# Designing a minibinder for WhiE protein I

The target is WhiE protein I, a bacterial protein. Its binding site combines helices, strands and adjoining loops, with both nonpolar and polar side chains. All structures and outcomes here are computed by a structural model: they are plausible predictions, unverified by measurement.

Target sequence: MSVSEVETPGGGLRILFFARVAEGGEADFLAAYERIRHKVAQAPGHVLDQLCQSPVDPREWLITSEWETPAHYQTWANGHRFSELSDPIVETTVSREHRPYLVRRSTT

Starting binder, 66 residues: GMTFDEAKEVYNEVVKENPDLTPEQKLQLTFFVFKNFFDKKIGGKKKVTKEELRKALEERVKRIKQ

The two are predicted to dock like this:
């Protein structure tokens, strides 16, 4: 299948989660992400999840996810306790920031 | 101080009281809570009461609905 045959999804929500991992915390941070990634991927409306590491500052990490709509994300966020999913992330990071973006254009 | 789960409980109460909020408007409230109770340079929790948080969220709802 060529790239020209793939339709670009419209109107989604992208969440950027920036984290600075504590010195010595990388293995535990990765383990925390591994525990949740497939569970989140099963949520209705979840499109994509990527774990990224900065090539210029290896303690800086980014988890980016895309949802079909804001409503899908909100339903998922309301349907679970954040402490069960987030406590391992909090314990392994020294700073954290969430930034939401509505997807206005996509090119494949 | 208040835990993130306790802040989420207050958020849910405010959202229930404002059924006309759109999903996008709910996102604004959700990320306001993240900014104040989860997203931190050091990961600390803010020292606010449930009543102070409810008042702040209600003020935010008013601004969102303008």
């Amino acid at each position: 299948m060529s790239v020209s045959e793939v339709e670009t999804p419209g109107g989604g929500l992208r969440i950027l989660f920036f984290a600075r991992v504590a010195e010595g915390g990388e293995a535990d941070f990765l383990a925390a992400y591994e525990r949740i990634r497939h569970k989140v991927a099963q949520a209705p409306g979840h499109v994509l999840d990527q774990l990224c590491q900065s090539p210029v500052d290896p303690r800086e990490w980014l988890i980016t996810s895309e949802w079909e709509t804001p409503a899908h994300y909100q339903t998922w966020a309301n349907g679970h306790r954040f402490s069960e999913l987030s406590d391992p992330i909090v314990e392994t990071t020294v700073s954290r920031e969430h930034r939401p973006y509505l997807v206005r254009r996509s090119t494949t | 101080g208040m835990t993130f789960d306790e802040a989420k409980e207050v958020y849910n109460e405010v959202v229930k009281e404002n059924p006309d909020l759109t999903p996008e408007q709910k996102l604004q409230l959700t990320f306001f809570v993240f900014k104040n109770f989860f997203d931190k340079k050091i990961g600390g929790k803010k020292k606010v009461t449930k009543e102070e948080l409810r008042k702040a969220l209600e003020e935010r709802v008013k601004r969102i609905k303008q």

The binder's first helix lies along target residues 74–83, while its second runs from target Pro70 toward the strand carrying target Arg96 and His98. Each candidate is made from the parent, the best design so far, and compared with it. Target residues are always labelled as such; all others belong to the binder.

## Candidate 1

Thr30 hydrogen-bonds to target Gln74, and Phe34 rests against target Phe82 and His98. Is the p.Thr30Asp/p.Phe34Lys variant predicted to lose affinity?

No, it gains predicted affinity and becomes the parent. Asp30 keeps the bond and fits against target Gln74. Lys34 leaves target Phe82, stays beside target His98 and hydrogen-bonds to target Tyr73. A long side chain with a polar tip may suit this mixed surface, though either substitution could supply the gain.

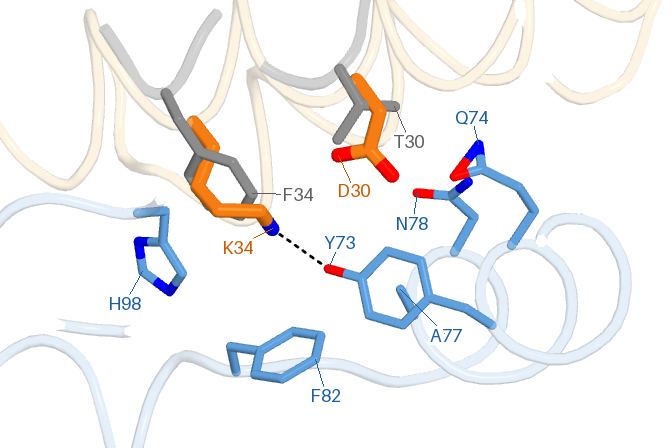
p.Thr30Asp/p.Phe34Lys near target Tyr73, Gln74, Phe82 and His98, with old side chains gray, new ones orange and target residues blue. In every panel, a dashed line is a polar contact in that particular model; the description keeps to bonds found in a majority of the models.

## Candidate 2

Tyr11 and Asp30 both hydrogen-bond to target Gln74, and Tyr11 also touches target Asn78. Would dropping p.Tyr11Lys/p.Asp30Ser from the panel mean missing a better predicted binder?

No, it is expected to bind about the same, so the parent stays. Lys11 bonds to target Asn78, and Ser30 to target Gln74. Both positions retain a polar partner, which may explain the tolerance.

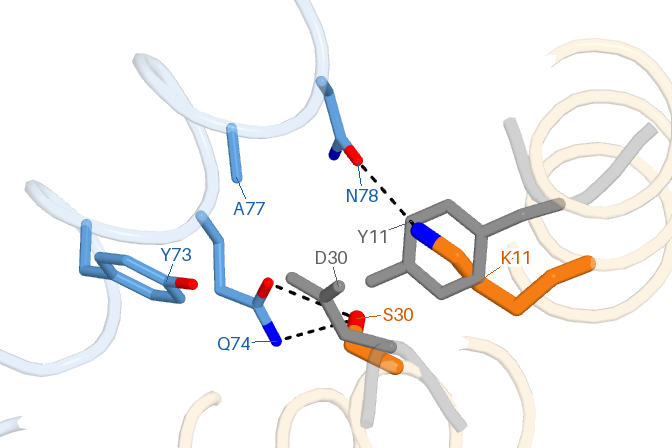
p.Tyr11Lys/p.Asp30Ser near target Gln74 and Asn78.

## Candidate 3

Glu24 touches target Leu102. Asp39 lies along target Arg96, Glu97 and His98, hydrogen-bonding to the arginine and to the histidine's backbone and side chain. Does p.Glu24Leu/p.Asp39Ser cost anything in modelled binding?

Yes, a great deal is lost in the model. Leu24 only grazes target Leu102, Ser39 has no stable partner, and the binder shifts, taking Phe38 off target Phe17 and Ser86. Losing the aspartate's hydrogen bonds is the likeliest cause.

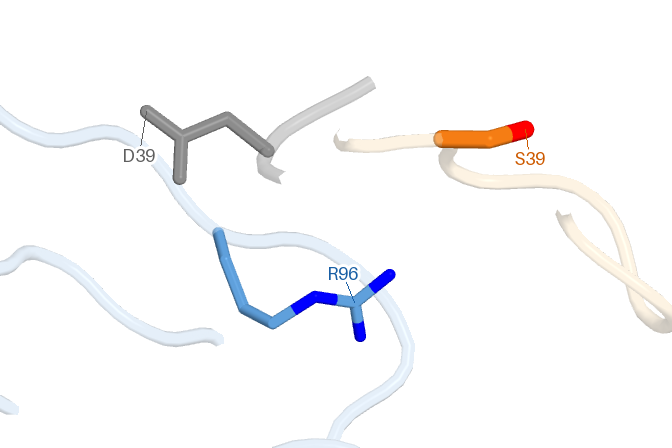
p.Asp39Ser near target Arg96, with the parent overlaid on the candidate's pose.

## Candidate 4

Glu9 has no lasting contact, whereas Phe31 nestles among target Ile15, Tyr73, His98 and Pro100. Is p.Glu9Tyr/p.Phe31Ile predicted to bind worse than the parent?

Yes, the prediction is worse. Tyr9 finds no partner, Ile31 reaches only target Pro100, and Asp30 loses its bond to target Gln74. A short, branched side chain probably cannot fill the space the ring occupies.

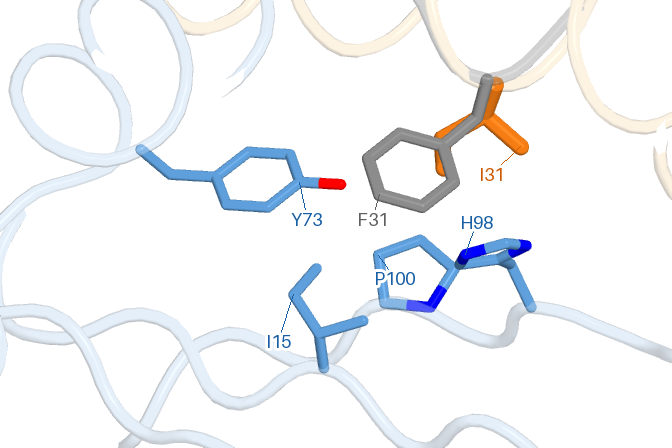
p.Phe31Ile among target Ile15, Tyr73, His98 and Pro100.

## Candidate 5

Tyr11 meets target Gln74 and Asn78, Pro23 touches target Ala71, and Phe31 occupies the pocket beside target Ile15. Is p.Tyr11Val/p.Pro23Lys/p.Phe31Leu likely to hurt the modelled interaction?

Yes, it is predicted to hurt badly. The model cannot place the binder reliably, so no new contacts can be read. Losing the Phe31 ring may contribute, but the substitutions cannot be separated.

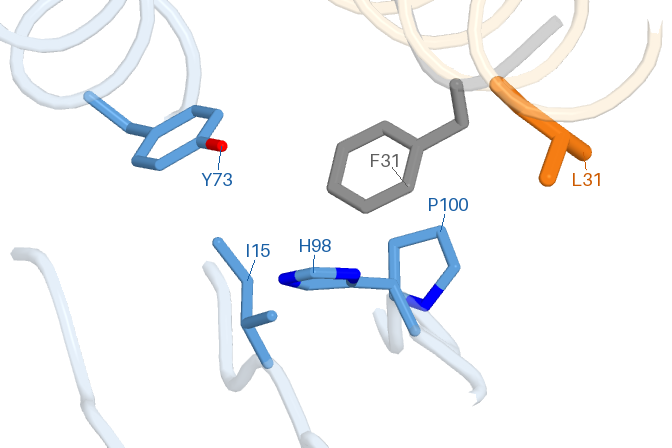
p.Phe31Leu overlaid on the parent's pose, near target Ile15, Tyr73, His98 and Pro100.

## Candidate 6

Asp5 forms a salt bridge with target Arg81 and hydrogen-bonds to target Phe82 and Ser83. Tyr11 bonds to target Gln74, and Leu27 sits among target Leu13, Pro70, Tyr73 and Gln74. Is p.Asp5Gln/p.Tyr11Gln/p.Leu27Phe a stronger predicted binder?

No, it is computed to be weaker. Phe27 keeps the leucine's neighbours, but neither glutamine holds a contact. The binder shifts, gaining bonds from Lys35 and Lys40 to the target's backbone while losing the one from Asp30 to target Gln74. Loosening the first helix's polar attachments plausibly outweighs those gains.

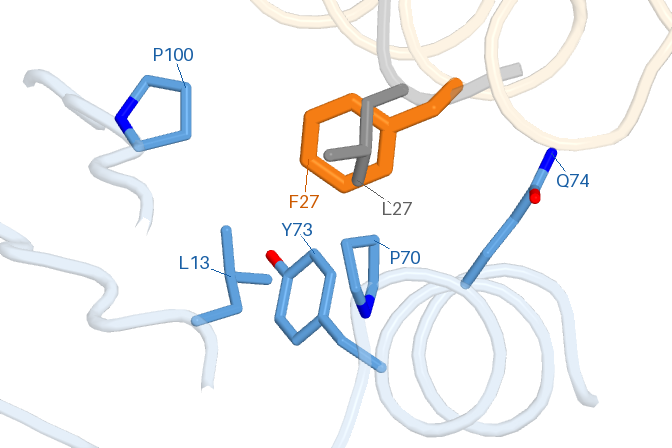
p.Leu27Phe among target Leu13, Pro70, Tyr73 and Gln74.

## Candidate 7

In the first helix, Phe4 leans on target Phe82, and Tyr11 meets target Gln74 and Asn78. Does p.Phe4Met/p.Tyr11Lys lose predicted affinity?

No, computed affinity rises, and both substitutions are carried forward. Met4 keeps the contact with target Phe82, Lys11 and Asn12 hydrogen-bond to target Asn78, and the Pro23 backbone bonds to target Gln74. Flexible side chains may let the helix settle better. Lys11 also appears in the neutral candidate 2, so it does not guarantee a gain.

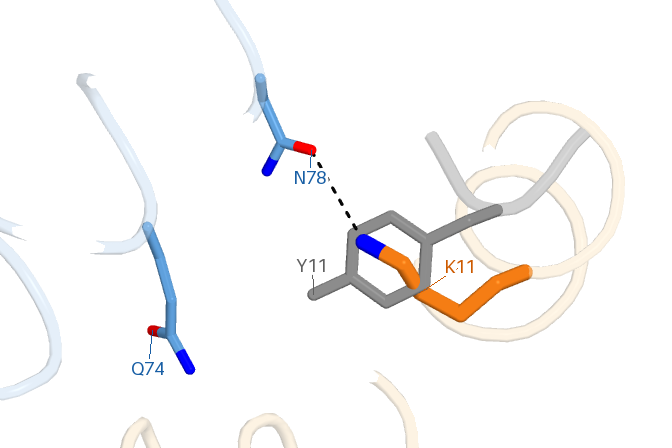
p.Tyr11Lys near target Gln74 and Asn78.

## Candidate 8

Met4 touches target Phe82, Phe31 fills its pocket, and Asp39 bonds to target His98. Would leaving out p.Met4Ile/p.Phe31His/p.Asp39Gly mean overlooking a better predicted binder?

No, drop it; predicted binding declines sharply. No dependable arrangement emerges. Histidine makes the pocket's occupant more polar, while glycine removes a carboxylate and tends to loosen helices, so several causes are plausible.

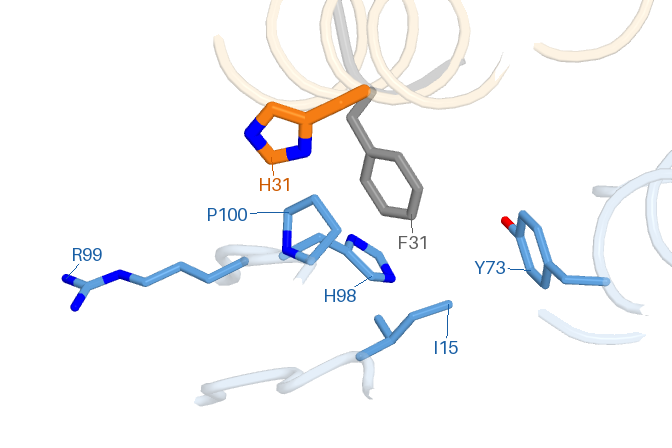
p.Phe31His overlaid on the parent's pose, near target Ile15, Tyr73, His98 and Pro100.

## Candidate 9

Leu27 covers the patch around target Leu13. Further along the second helix, Phe38 contacts target Phe17, Phe82, Ser86, Val90, Arg96 and His98. Does p.Leu27Phe/p.Phe38Pro carry a cost in computed binding?

Yes, the predicted loss is large, and the binder's placement becomes uncertain. Proline is the stronger suspect, since it removes a well-surrounded ring and disrupts helical hydrogen bonding, whereas Phe27 still allows docking in candidate 6.

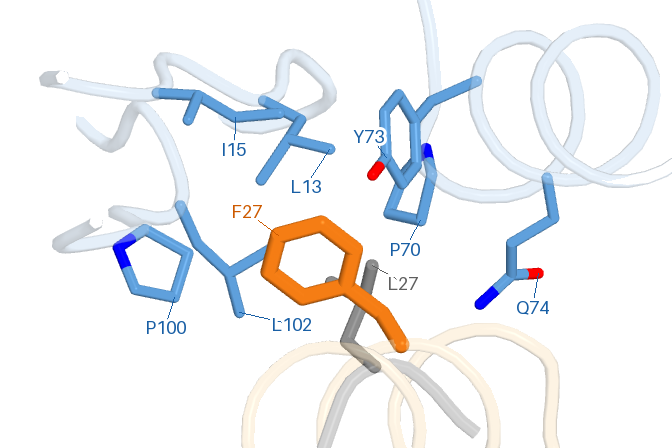
p.Leu27Phe overlaid on the parent's pose, near target Leu13, Pro70, Tyr73 and Gln74.

## Candidate 10

Asp5 engages target Arg81, Phe82 and Ser83, while Leu27 meets target Leu13, Pro70, Tyr73 and Gln74. Is p.Asp5Trp/p.Leu27Met expected to bind worse than the parent?

Yes, far worse in the model, which finds no trustworthy way to dock it. Bulky, uncharged tryptophan cannot reproduce the aspartate's salt bridge. That seems more disruptive than methionine replacing leucine, although neither is tested alone.

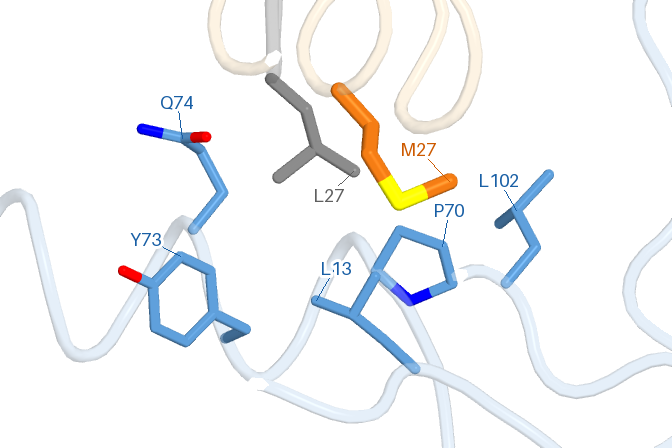
p.Leu27Met near target Leu13, Pro70, Tyr73 and Gln74.

## Candidate 11

Glu9 and the loop residue Lys41 have no stable partners, and neighbouring Ile42 just brushes target Val94. Should we expect p.Glu9Asp/p.Lys41Leu/p.Ile42Asn to hurt the interaction?

No, it is actually predicted to help, and this becomes the parent. Asp9 forms a salt bridge with target Arg81, and Lys34 now touches target Phe82. Leu41 and Asn42 only skim target Ser95 and Val94, respectively. Another carboxylate beside the arginine is an appealing explanation, but the loop substitutions may contribute.

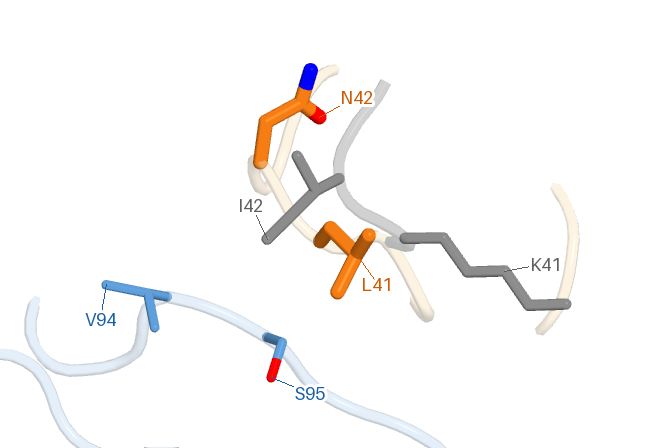
p.Lys41Leu/p.Ile42Asn near target Val94 and Ser95, with the parent overlaid on the candidate's pose.

## Candidate 12

Lys11 now scarcely reaches target Asn78, and Leu27 remains against target Leu13, Pro70, Tyr73 and Gln74. Is p.Lys11Tyr/p.Leu27Thr a stronger binder in the model?

No, it is predicted to be weaker. Both new residues hydrogen-bond to target Gln74, but Thr27 gives up target Pro70 and Tyr73. Bonds from Lys8 to target His80 and from Asn12 to target Asn78 also disappear. The new contacts apparently cannot repay these losses.

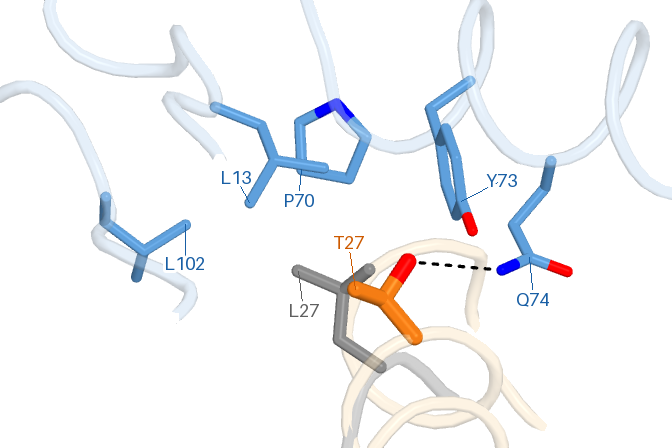
p.Leu27Thr near target Leu13, Pro70, Tyr73 and Gln74.

## Candidate 13

Met4 rests on target Phe82, and Asn12 hydrogen-bonds to target Asn78. Does the p.Met4His/p.Asn12Asp variant lose modelled affinity?

Yes, predicted affinity falls steeply. His4 keeps its neighbour and even bonds to target Asp87, but Asp12 hardly reaches target Asn78. Lys8 loses its bonds to the backbone of target Ala77 and His80 and ends up near the like charge of target Arg81. That indirect disturbance may explain much of the decline.

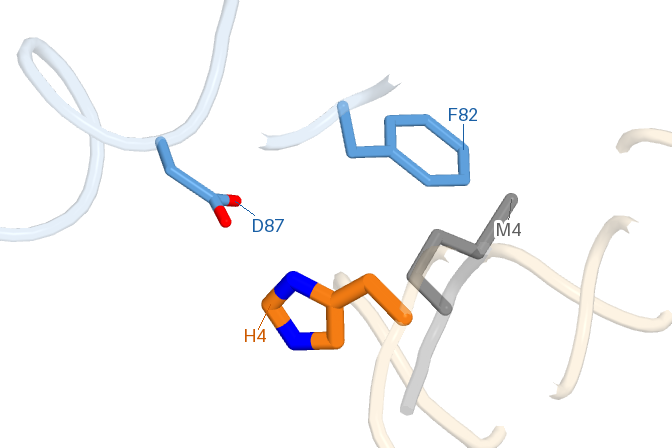
p.Met4His near target Phe82 and Asp87.

## Candidate 14

Asp9 pairs with target Arg81, while Leu27 and Phe31 cover adjacent patches around target Leu13 and Ile15. Would discarding p.Asp9Asn/p.Leu27Val/p.Phe31Leu mean missing a better predicted binder?

No, let it go; computed binding drops greatly. Val27 retains the leucine's partners, but Asn9 loses the salt bridge, Leu31 misses target Ile15 and Tyr73, and bonds to target Gln74 and Asn78 break. As in candidate 4, an aliphatic residue seems to underfill the pocket at position 31.

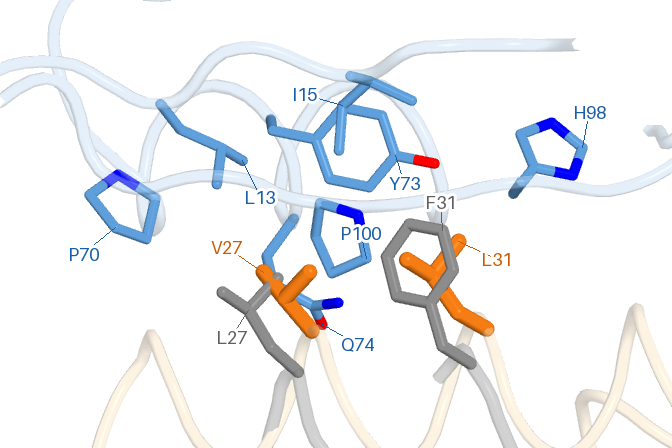
p.Leu27Val/p.Phe31Leu near target Leu13, Ile15, Tyr73, His98 and Pro100.

## Candidate 15

Glu6 only grazes target Arg81, while Phe38 sits in the hollow that includes target Phe17, Ser86 and Val90. Does p.Glu6Ile/p.Phe38Met cost any predicted binding?

Yes, modelled binding weakens. Ile6 has no lasting contact. Met38 retains target Phe82, Arg96 and His98 but misses the rest of the hollow, suggesting that the ring's breadth matters as well as its hydrophobicity.

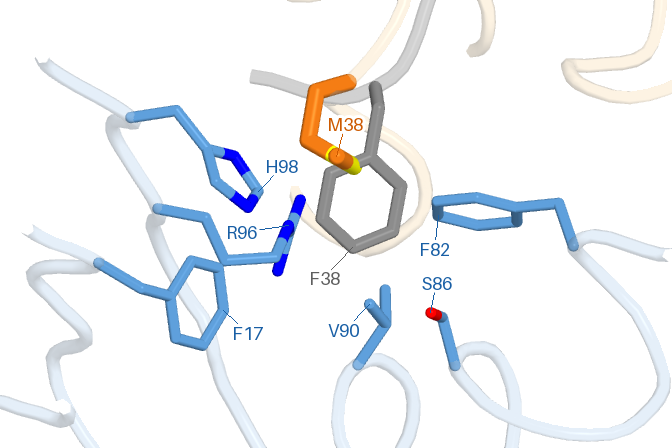
p.Phe38Met among target Phe17, Phe82, Ser86, Val90, Arg96 and His98.

## Candidate 16

Lys16 in the first helix and Lys50 in the third make no sustained contact with the target. Is p.Lys16Ala/p.Lys50Glu predicted to bind worse than the parent?

No, the prediction is better, and both substitutions are kept. Neither new residue engages the target, so contacts do not explain the gain. Alanine's preference for helices or the lower positive charge might help.

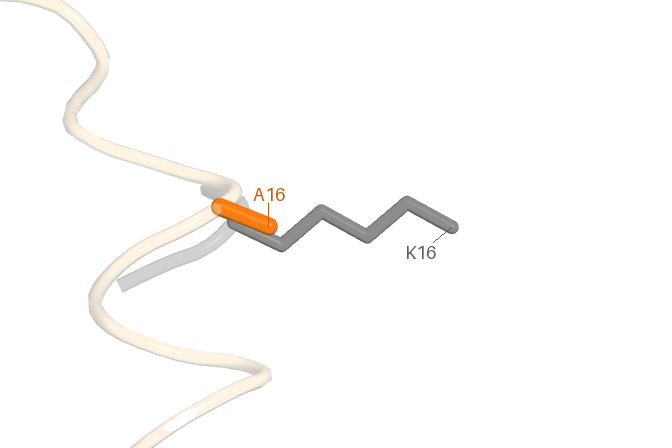
p.Lys16Ala, with no target residue close enough to draw.

## Candidate 17

Lys34 bonds to target Tyr73 and touches target Phe82 and His98, while Phe38 fills the adjoining hollow. Is p.Lys34His/p.Phe38Ala likely to harm the modelled interaction?

Yes, severe harm is predicted. His34 keeps only target His98, and Ala38 merely brushes target Arg96. Asp39 also loses much of its hold on that strand, suggesting that the larger side chains help position it.

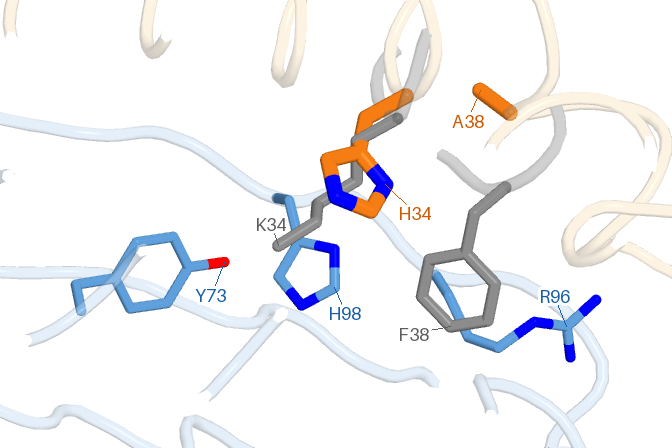
p.Lys34His/p.Phe38Ala near target Tyr73, Arg96 and His98, with the parent overlaid on the candidate's pose.

## What the predictions favor

The best design is candidate 16, which also inherits the substitutions of candidates 1, 7 and 11. It is predicted to bind far better than the starting binder, with a confidently modelled interface.

Final sequence: GMTMDEAKDVKNEVVAENPDLTPEQKLQLDFFVKKNFFDKLNGGKKKVTEEELRKALEERVKRIKQ

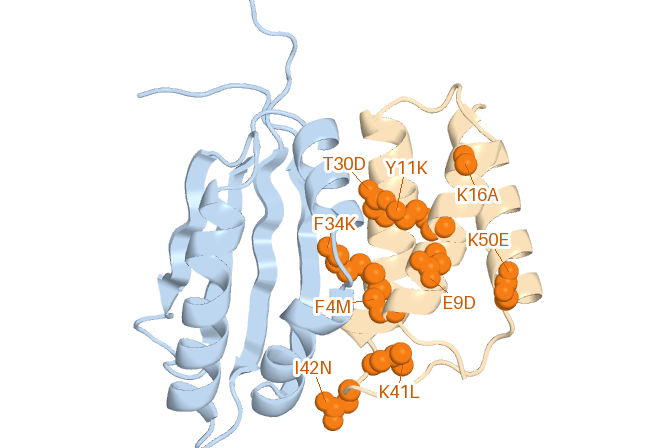
The final complex, with the target pale blue, the binder pale orange and side chains that differ from the start as orange spheres.

Because every candidate combines substitutions, preferences at single positions are inferences. Along the second helix, the predictions favor a nonpolar ridge: Leu27 against target Leu13 and Pro70, Phe31 between target Ile15, Tyr73 and Pro100, and Phe38 reaching target Phe17 and Val90. Polar groups flank it, with Asp30 (or perhaps serine) bonding to target Gln74, Lys34 to target Tyr73, and Asp39 to target His98. In the following loop, the Leu41 backbone bonds to target Arg96.

On the first helix, they favor a nonpolar residue such as Met4 against target Phe82, aspartates at 5 and 9 beside target Arg81, Lys8 bonding to the target's backbone, and Asn12 bonding to target Asn78. Position 11 accepts tyrosine or lysine.

The predictions argue against replacing either phenylalanine of the ridge with something smaller or more polar, exchanging Leu27, or removing the carboxylates at 5 and 39. They also discourage gaining a new hydrogen bond at the expense of established packing or neighbouring bonds.